Researcher: This site on a bacterial endonuclease mixes exposed hydrophobic side chains, charged residues and strand backbone. A nanobody has to cover the greasy parts while giving partners to any polar groups it buries.

The target sequence is: MGRDNKDIVKRKVYRSKWEKGLVITERIPRNIDPFIAGMIVGFTMGEGSFYVRIGQSKTYTCGYSIQPAFSITLKRSDKKFLTFIRKKLKCGKVTVRKNVVEYTVVNFTDIVEVIIPFFSKYPLKNVKAKDFLFFKIVCYKIMNGEAKRKEGIKKILSIRKYMNDGGTKIRKYQDLYKEDDL

The starting nanobody is: EVQLVESGGGVVQPGGSLRLSCAASGFTKKFMYWYWYRQAAGIERELIASILTRRAALYVDSVKGRFTISRDNSENTMYLQMNSLRAEDTGLYYCAAGVNGGVMSPPDEGDNYWGQGTLVTVSS

Backbone model:
Amino acid sequence: MGRDNKDIVKRKVYRSKWEKGLVITERIPRNIDPFIAGMIVGFTMGEGSFYVRIGQSKTYTCGYSIQPAFSITLKRSDKKFLTFIRKKLKCGKVTVRKNVVEYTVVNFTDIVEVIIPFFSKYPLKNVKAKDFLFFKIVCYKIMNGEAKRKEGIKKILSIRKYMNDGGTKIRKYQDLYKEDDL
Amino acid sequence: EVQLVESGGGVVQPGGSLRLSCAASGFTKKFMYWYWYRQAAGIERELIASILTRRAALYVDSVKGRFTISRDNSENTMYLQMNSLRAEDTGLYYCAAGVNGGVMSPPDEGDNYWGQGTLVTVSS
Repeated sequence: MGRDNKDIVKRKVYRSKWEKGLVITERIPRNIDPFIAGMIVGFTMGEGSFYVRIGQSKTYTCGYSIQPAFSITLKRSDKKFLTFIRKKLKCGKVTVRKNVVEYTVVNFTDIVEVIIPFFSKYPLKNVKAKDFLFFKIVCYKIMNGEAKRKEGIKKILSIRKYMNDGGTKIRKYQDLYKEDDL
Repeated sequence: EVQLVESGGGVVQPGGSLRLSCAASGFTKKFMYWYWYRQAAGIERELIASILTRRAALYVDSVKGRFTISRDNSENTMYLQMNSLRAEDTGLYYCAAGVNGGVMSPPDEGDNYWGQGTLVTVSS
């Protein structure tokens, strides 16, 4: 049941014809130092997360919005390094928590113009490459307006189930939706 | 009242260029999506390009590489730069804008607005 359903979902979600016509002009510096880019990819493979939150929205028909996000979480003593990453990517926030520091990108324009192009150009080389693939698919569905309707949200939630080892990892965020509303 | 007004249409030879503009007036809403549609004689109106952000735009295959959609900093004006024009590009060009749509979805009924069109003729 897992393999065939996963394969069907991957094929249906990932092979939209309009995606070939989509052009995204990169916002980050064209010639970022490859060593720095590798550093960002490396830390993302270890400590990064591509995830999808559900928030409330007055402008959507069902009152909910899909909120993709990217984060890197390190020990609090590594704040200067996350600040360095933020400076290189020119988006996001560095937030200090009790025992950790977190670099987070939640603004959808920054996700589309920086995060997606960066990791498309500098690919992840571990299991998180799959998470990034599904993250991109969700973002493309948002760009196509699908997240404004219950059916689109249901499809996005089904995709989210395949992210982060099928949801076995502890979530860093709280969903703001009720299942029976969908 | 909210209006979209296209301008910049005209007659041009094959291989030529035109720049279309679409200006919103009386507008108090922030549109998320802007679109260019084209209608040739006897054919239904078709989407040719759309734009979500200054850096994220969609083009159909027949215009990709030749046409460039853009939006200004005020978000009140959208442009279509048309290069390497062909006879089959002849038609009425409509701008549209909406709050509820997507890069491929035509504007939904309701909070969507259409211009009246500007004629582009590509002929020798």

How do they meet?

Modeller: Every structure here, and every gain, loss or lack of change, is computed rather than measured. Numbering is sequential along each chain, not by an antibody scheme. The binder's CDR2 makes backbone hydrogen bonds with target G21, V23 and T25, while CDR3 lies against target W18, M143 and N144. Each mutant is compared with the reference, the best design so far.

Researcher: What do the binder mutations V103Y and D108F do?

Modeller: Predicted binding is greatly reduced. In CDR3, V103 rests against target W18, M143 and N144, while D108 has no stable contact. With both aromatic, the nanobody cannot be placed reliably, so new contacts are unknown and neither mutation can be singled out.

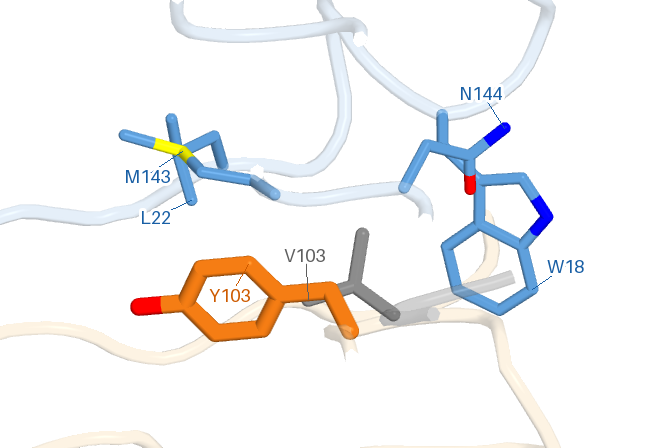
V103Y is shown with target W18, L22, M143 and N144, the old side chain in gray, the new in orange and the target in blue. Here and below, any dashes link polar atoms that lie close in one sampled model; the discussion ignores those that don't recur across predictions.

Researcher: And T53Q with R55K, in CDR2?

Modeller: That mutant underperforms badly in silico. Binder T53 hydrogen-bonds to target E113, and binder R55 lies along target T25, R27 and E113. No dependable pose remains. Glutamine is longer than threonine and lysine lacks arginine's flat guanidinium, so geometry may matter even when polarity and charge are kept.

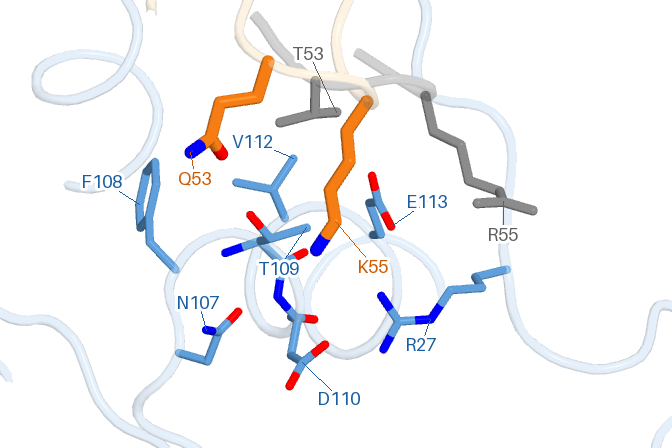
T53Q and R55K are overlaid on the reference pose near target R27, T109 and E113.

Researcher: What about R55E with M104T?

Modeller: Predicted binding falls sharply, and the pose is uncertain. Glutamate would bring negative charge near target E113, while threonine shortens the CDR3 side chain that leans on target W18. Either could be costly.

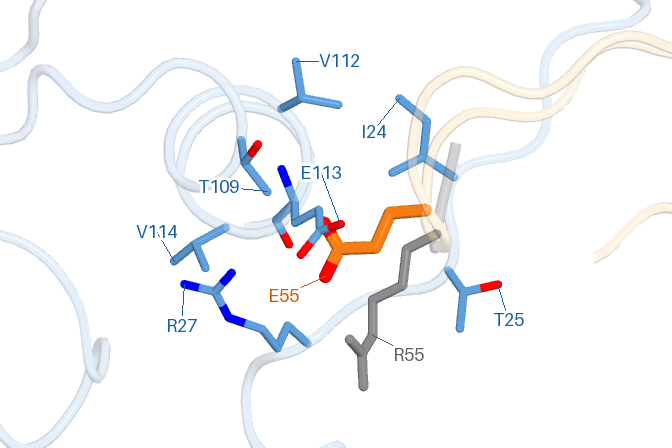
R55E is overlaid on the reference pose near target T25, R27 and E113.

Researcher: Suppose both become serine, R55S and M104S?

Modeller: This also underperforms heavily in silico, with no trustworthy placement. Serine adds no charge, which suggests that losing the long side chains against target R27, E113 and W18 is damaging even without repulsion.

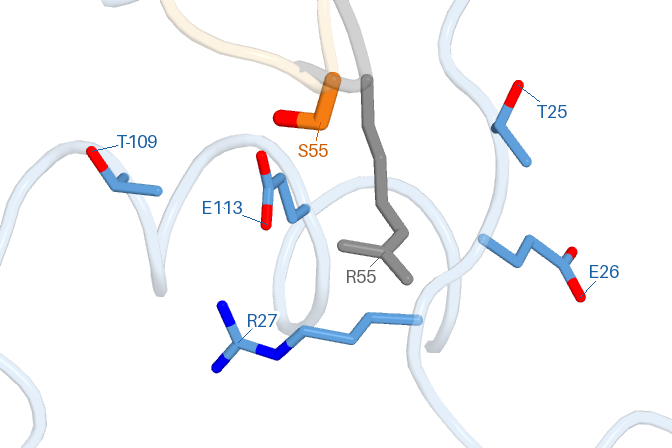
R55S is set on the reference pose beside target T25, R27 and E113.

Researcher: How does L58Q with V99M fare?

Modeller: Predicted binding is much reduced. Binder L58 in CDR2 covers target W18, G21 and L22, whereas binder V99 in CDR3 has no persistent partner. A polar amide may suit that patch poorly, but the mutant's pose is too doubtful to tell.

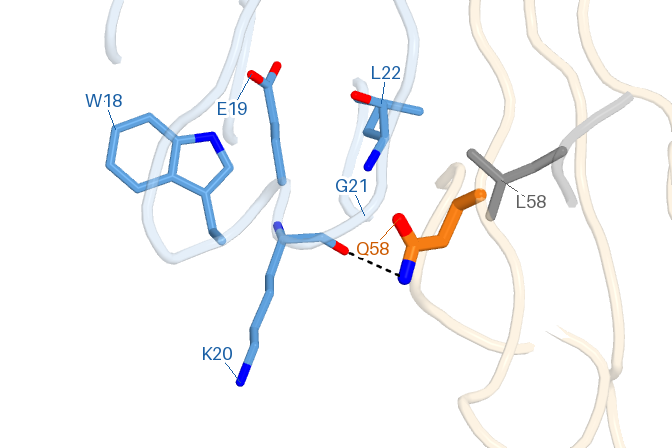
L58Q appears with target W18, G21 and L22.

Researcher: And G101H with V103Y, both in CDR3?

Modeller: The pair underperforms by a wide margin in silico. Binder G101 only grazes target N144 and G145, beside the patch that binder V103 covers. Two added rings might crowd or reshape the loop, though their contacts are unresolved.

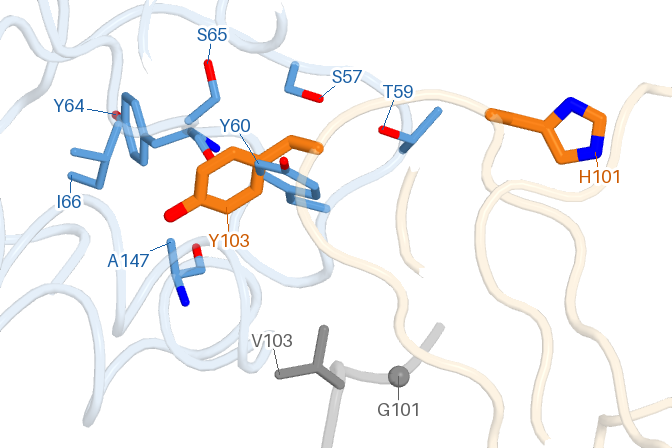
G101H and V103Y are overlaid on the reference pose, with target T59, Y60, Y64 and A147 drawn.

Researcher: What happens with R55G and L58A?

Modeller: There is a large drop in predicted binding, and no clear pose. Both mutations trim CDR2 side chains that lie on the target, near its T25 and L22 respectively. Glycine may also loosen the backbone that pairs with the target strand.

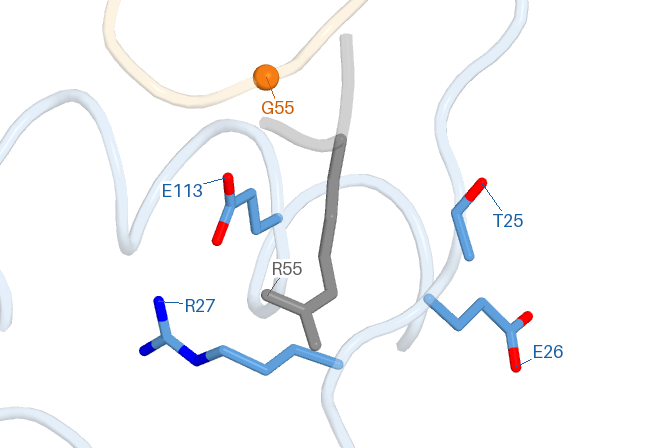
R55G is placed on the reference pose near target T25, R27 and E113.

Researcher: And R55E with A57W?

Modeller: It strongly underperforms in silico and has no settled placement. Binder A57 pairs its backbone with target V23, and a bulky indole might disturb that close approach. The charge reversal near target E113 is an equally possible cause.

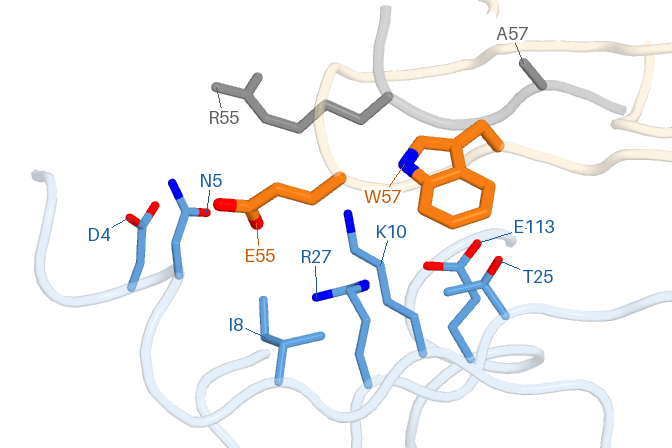
R55E and A57W appear with target I8, K10, T25, R27 and E113.

Researcher: What of G101D with D108P?

Modeller: Predicted binding is far lower. Contacts don't explain this: binder G101 hardly meets the target, D108 has no regular partner, and the mutant's pose is unreliable. Removing glycine and adding proline could alter CDR3's shape.

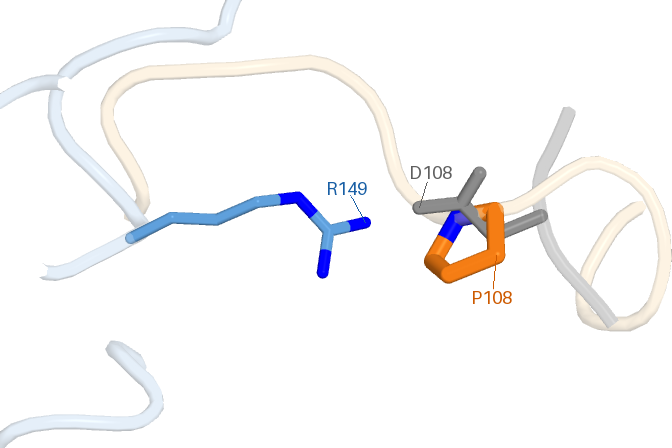
D108P is overlaid on the reference pose beside target R149.

Researcher: How about R55L with L58I?

Modeller: This mutant underperforms severely in silico, leaving its contacts uncertain. Leucine offers no polar group to target E113, and isoleucine branches nearer the backbone, perhaps fitting differently against target G21 and L22.

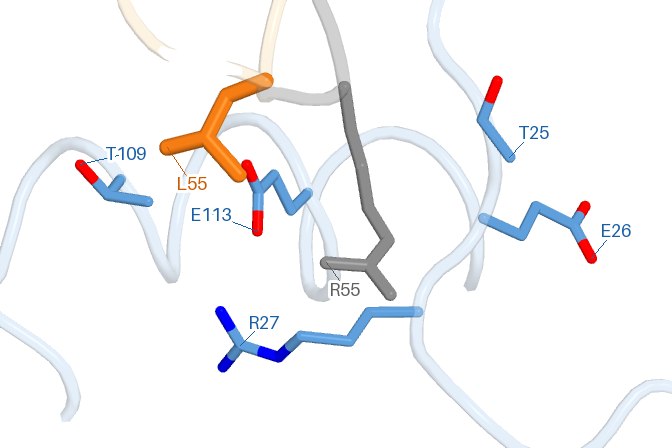
R55L is set on the reference pose near target T25, R27 and E113.

Researcher: And Y33K with N100D?

Modeller: Predicted binding drops steeply. Binder Y33 in CDR1 hydrogen-bonds to the backbone of target M143, and binder N100 in CDR3 brushes target T59 and K148. Aspartate could in principle attract that lysine, but no credible pose emerges. Losing the tyrosine may outweigh any attraction.

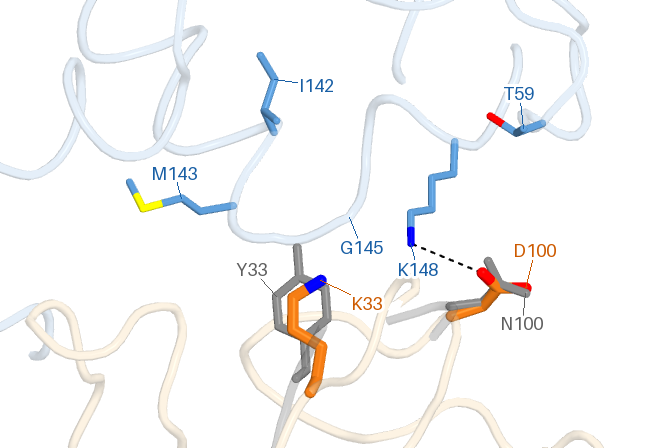
Y33K and N100D appear with target T59, M143 and K148.

Researcher: What does L58A with G102Y give?

Modeller: Much weaker predicted binding, without a defined pose. Alanine would cover less of target W18 and L22. Binder G102 in CDR3 skims target M143, N144 and G145, where a tyrosine might lack room.

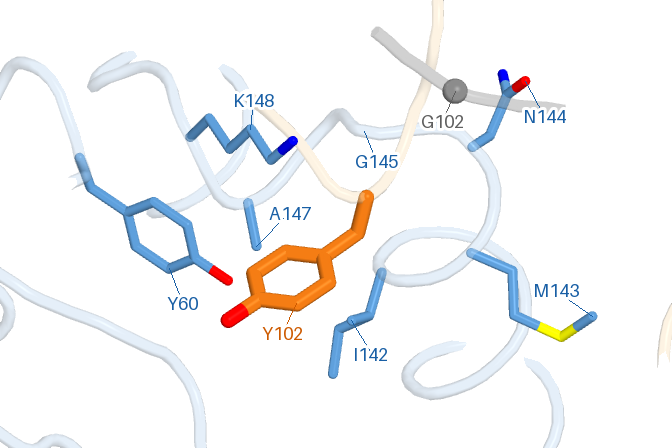
G102Y is overlaid on the reference pose near target M143, N144 and G145.

Researcher: And R55G with M104S?

Modeller: In silico it greatly underperforms the reference, which is still the starting design. Its placement is unclear, but as with the double serine, it probably loses side-chain contact around both target E113 and W18.

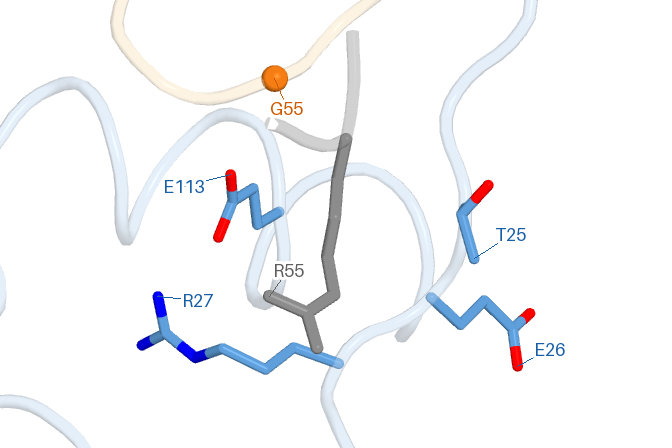
R55G is shown on the reference pose with target T25, E26, R27 and E113.

Researcher: What about A56V with V103Y?

Modeller: Predicted binding is greatly improved, and this mutant becomes the reference. Binder A56 in CDR2 only grazes target V23, I24, V112 and M143, whereas valine settles against I24. Binder Y103 keeps the old contacts with target W18, M143 and N144, including the backbone bond to M143. It also reaches target L22, hydrogen-bonds to the W18 backbone, and bonds to N144 through its own backbone. Elsewhere, binder L58 loses contact with target W18, and binder K64 loses its hydrogen bond to the backbone of target K20.

Tyrosine seems to suit this patch, offering a ring for the hydrophobic surface and a hydroxyl for polar groups. Yet V103Y also occurs in the poorly ranked pairs with D108F and G101H. Those partners may be harmful, or V56 may supply much of the gain, so the credit belongs to the pair.

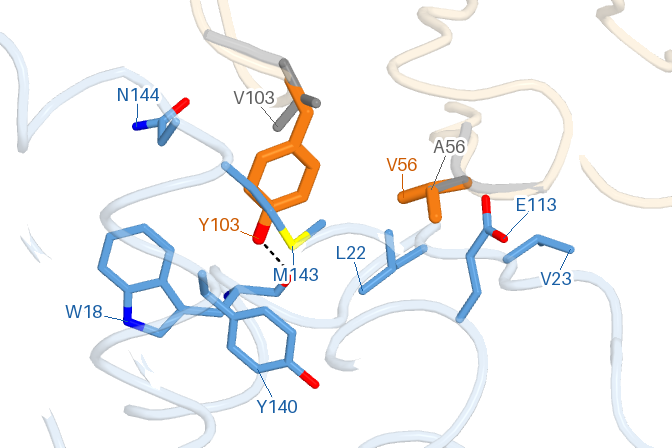
A56V and V103Y appear with target W18, L22, V23, M143 and N144.

Researcher: On that background, what do L52F and E109G do?

Modeller: The mutant outperforms the reference in silico, and both mutations are kept. Binder L52 in CDR2 touches target M143, while phenylalanine keeps that contact and extends to target F108, plausibly filling the hydrophobic surface better. Binder position 109 in CDR3 has no lasting contact before or after, though it might act through charge or flexibility. The two effects cannot be separated.

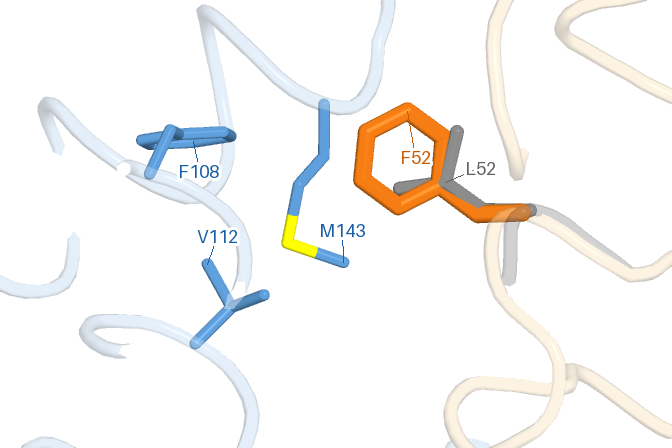
L52F appears with target F108, V112 and M143.

Researcher: Which design ranks highest overall?

Modeller: The one carrying L52F, A56V, V103Y and E109G. It far outperforms the start in silico, and its interface is modelled with confidence.

Its sequence is: EVQLVESGGGVVQPGGSLRLSCAASGFTKKFMYWYWYRQAAGIERELIASIFTRRVALYVDSVKGRFTISRDNSENTMYLQMNSLRAEDTGLYYCAAGVNGGYMSPPDGGDNYWGQGTLVTVSS

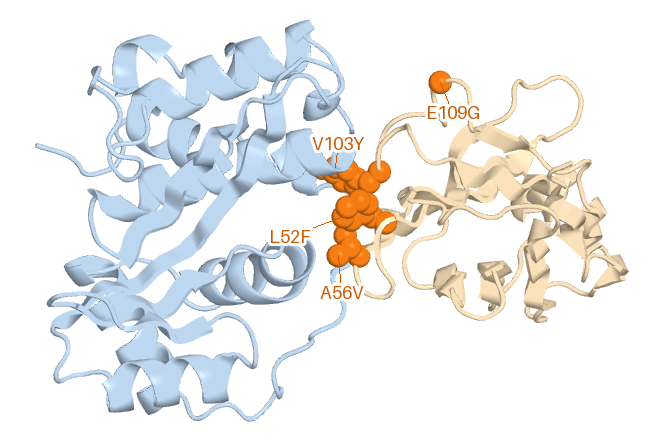
The whole final complex shows the target in pale blue and the binder in pale orange, with side chains that differ from the start as orange spheres.

Researcher: So what does this target want from a binder?

Modeller: The predictions favor a CDR2 whose R55, A57 and Y59 pair backbones with target T25, V23 and G21. Hydrophobic side chains flank that pairing: binder F52 on target F108 and M143, binder V56 on target I24, and binder L58 on target L22. Target E113 takes a hydrogen bond from binder T53 and a salt bridge from binder R55.

They also favor aromatic Y103 and long, nonpolar M104 in the binder's CDR3 over target W18, with binder Y33 and Y103 bonding to the backbone of target M143. In the final model, binder D61 and D108 add salt bridges to target K20 and R149.

They disfavor mutants that replace binder R55 or L58, even conservatively, shorten M104, substitute Y33, T53, A57 or D108, or enlarge G101 or G102. Each of those warnings comes from paired mutations, so it applies most firmly to the combinations described.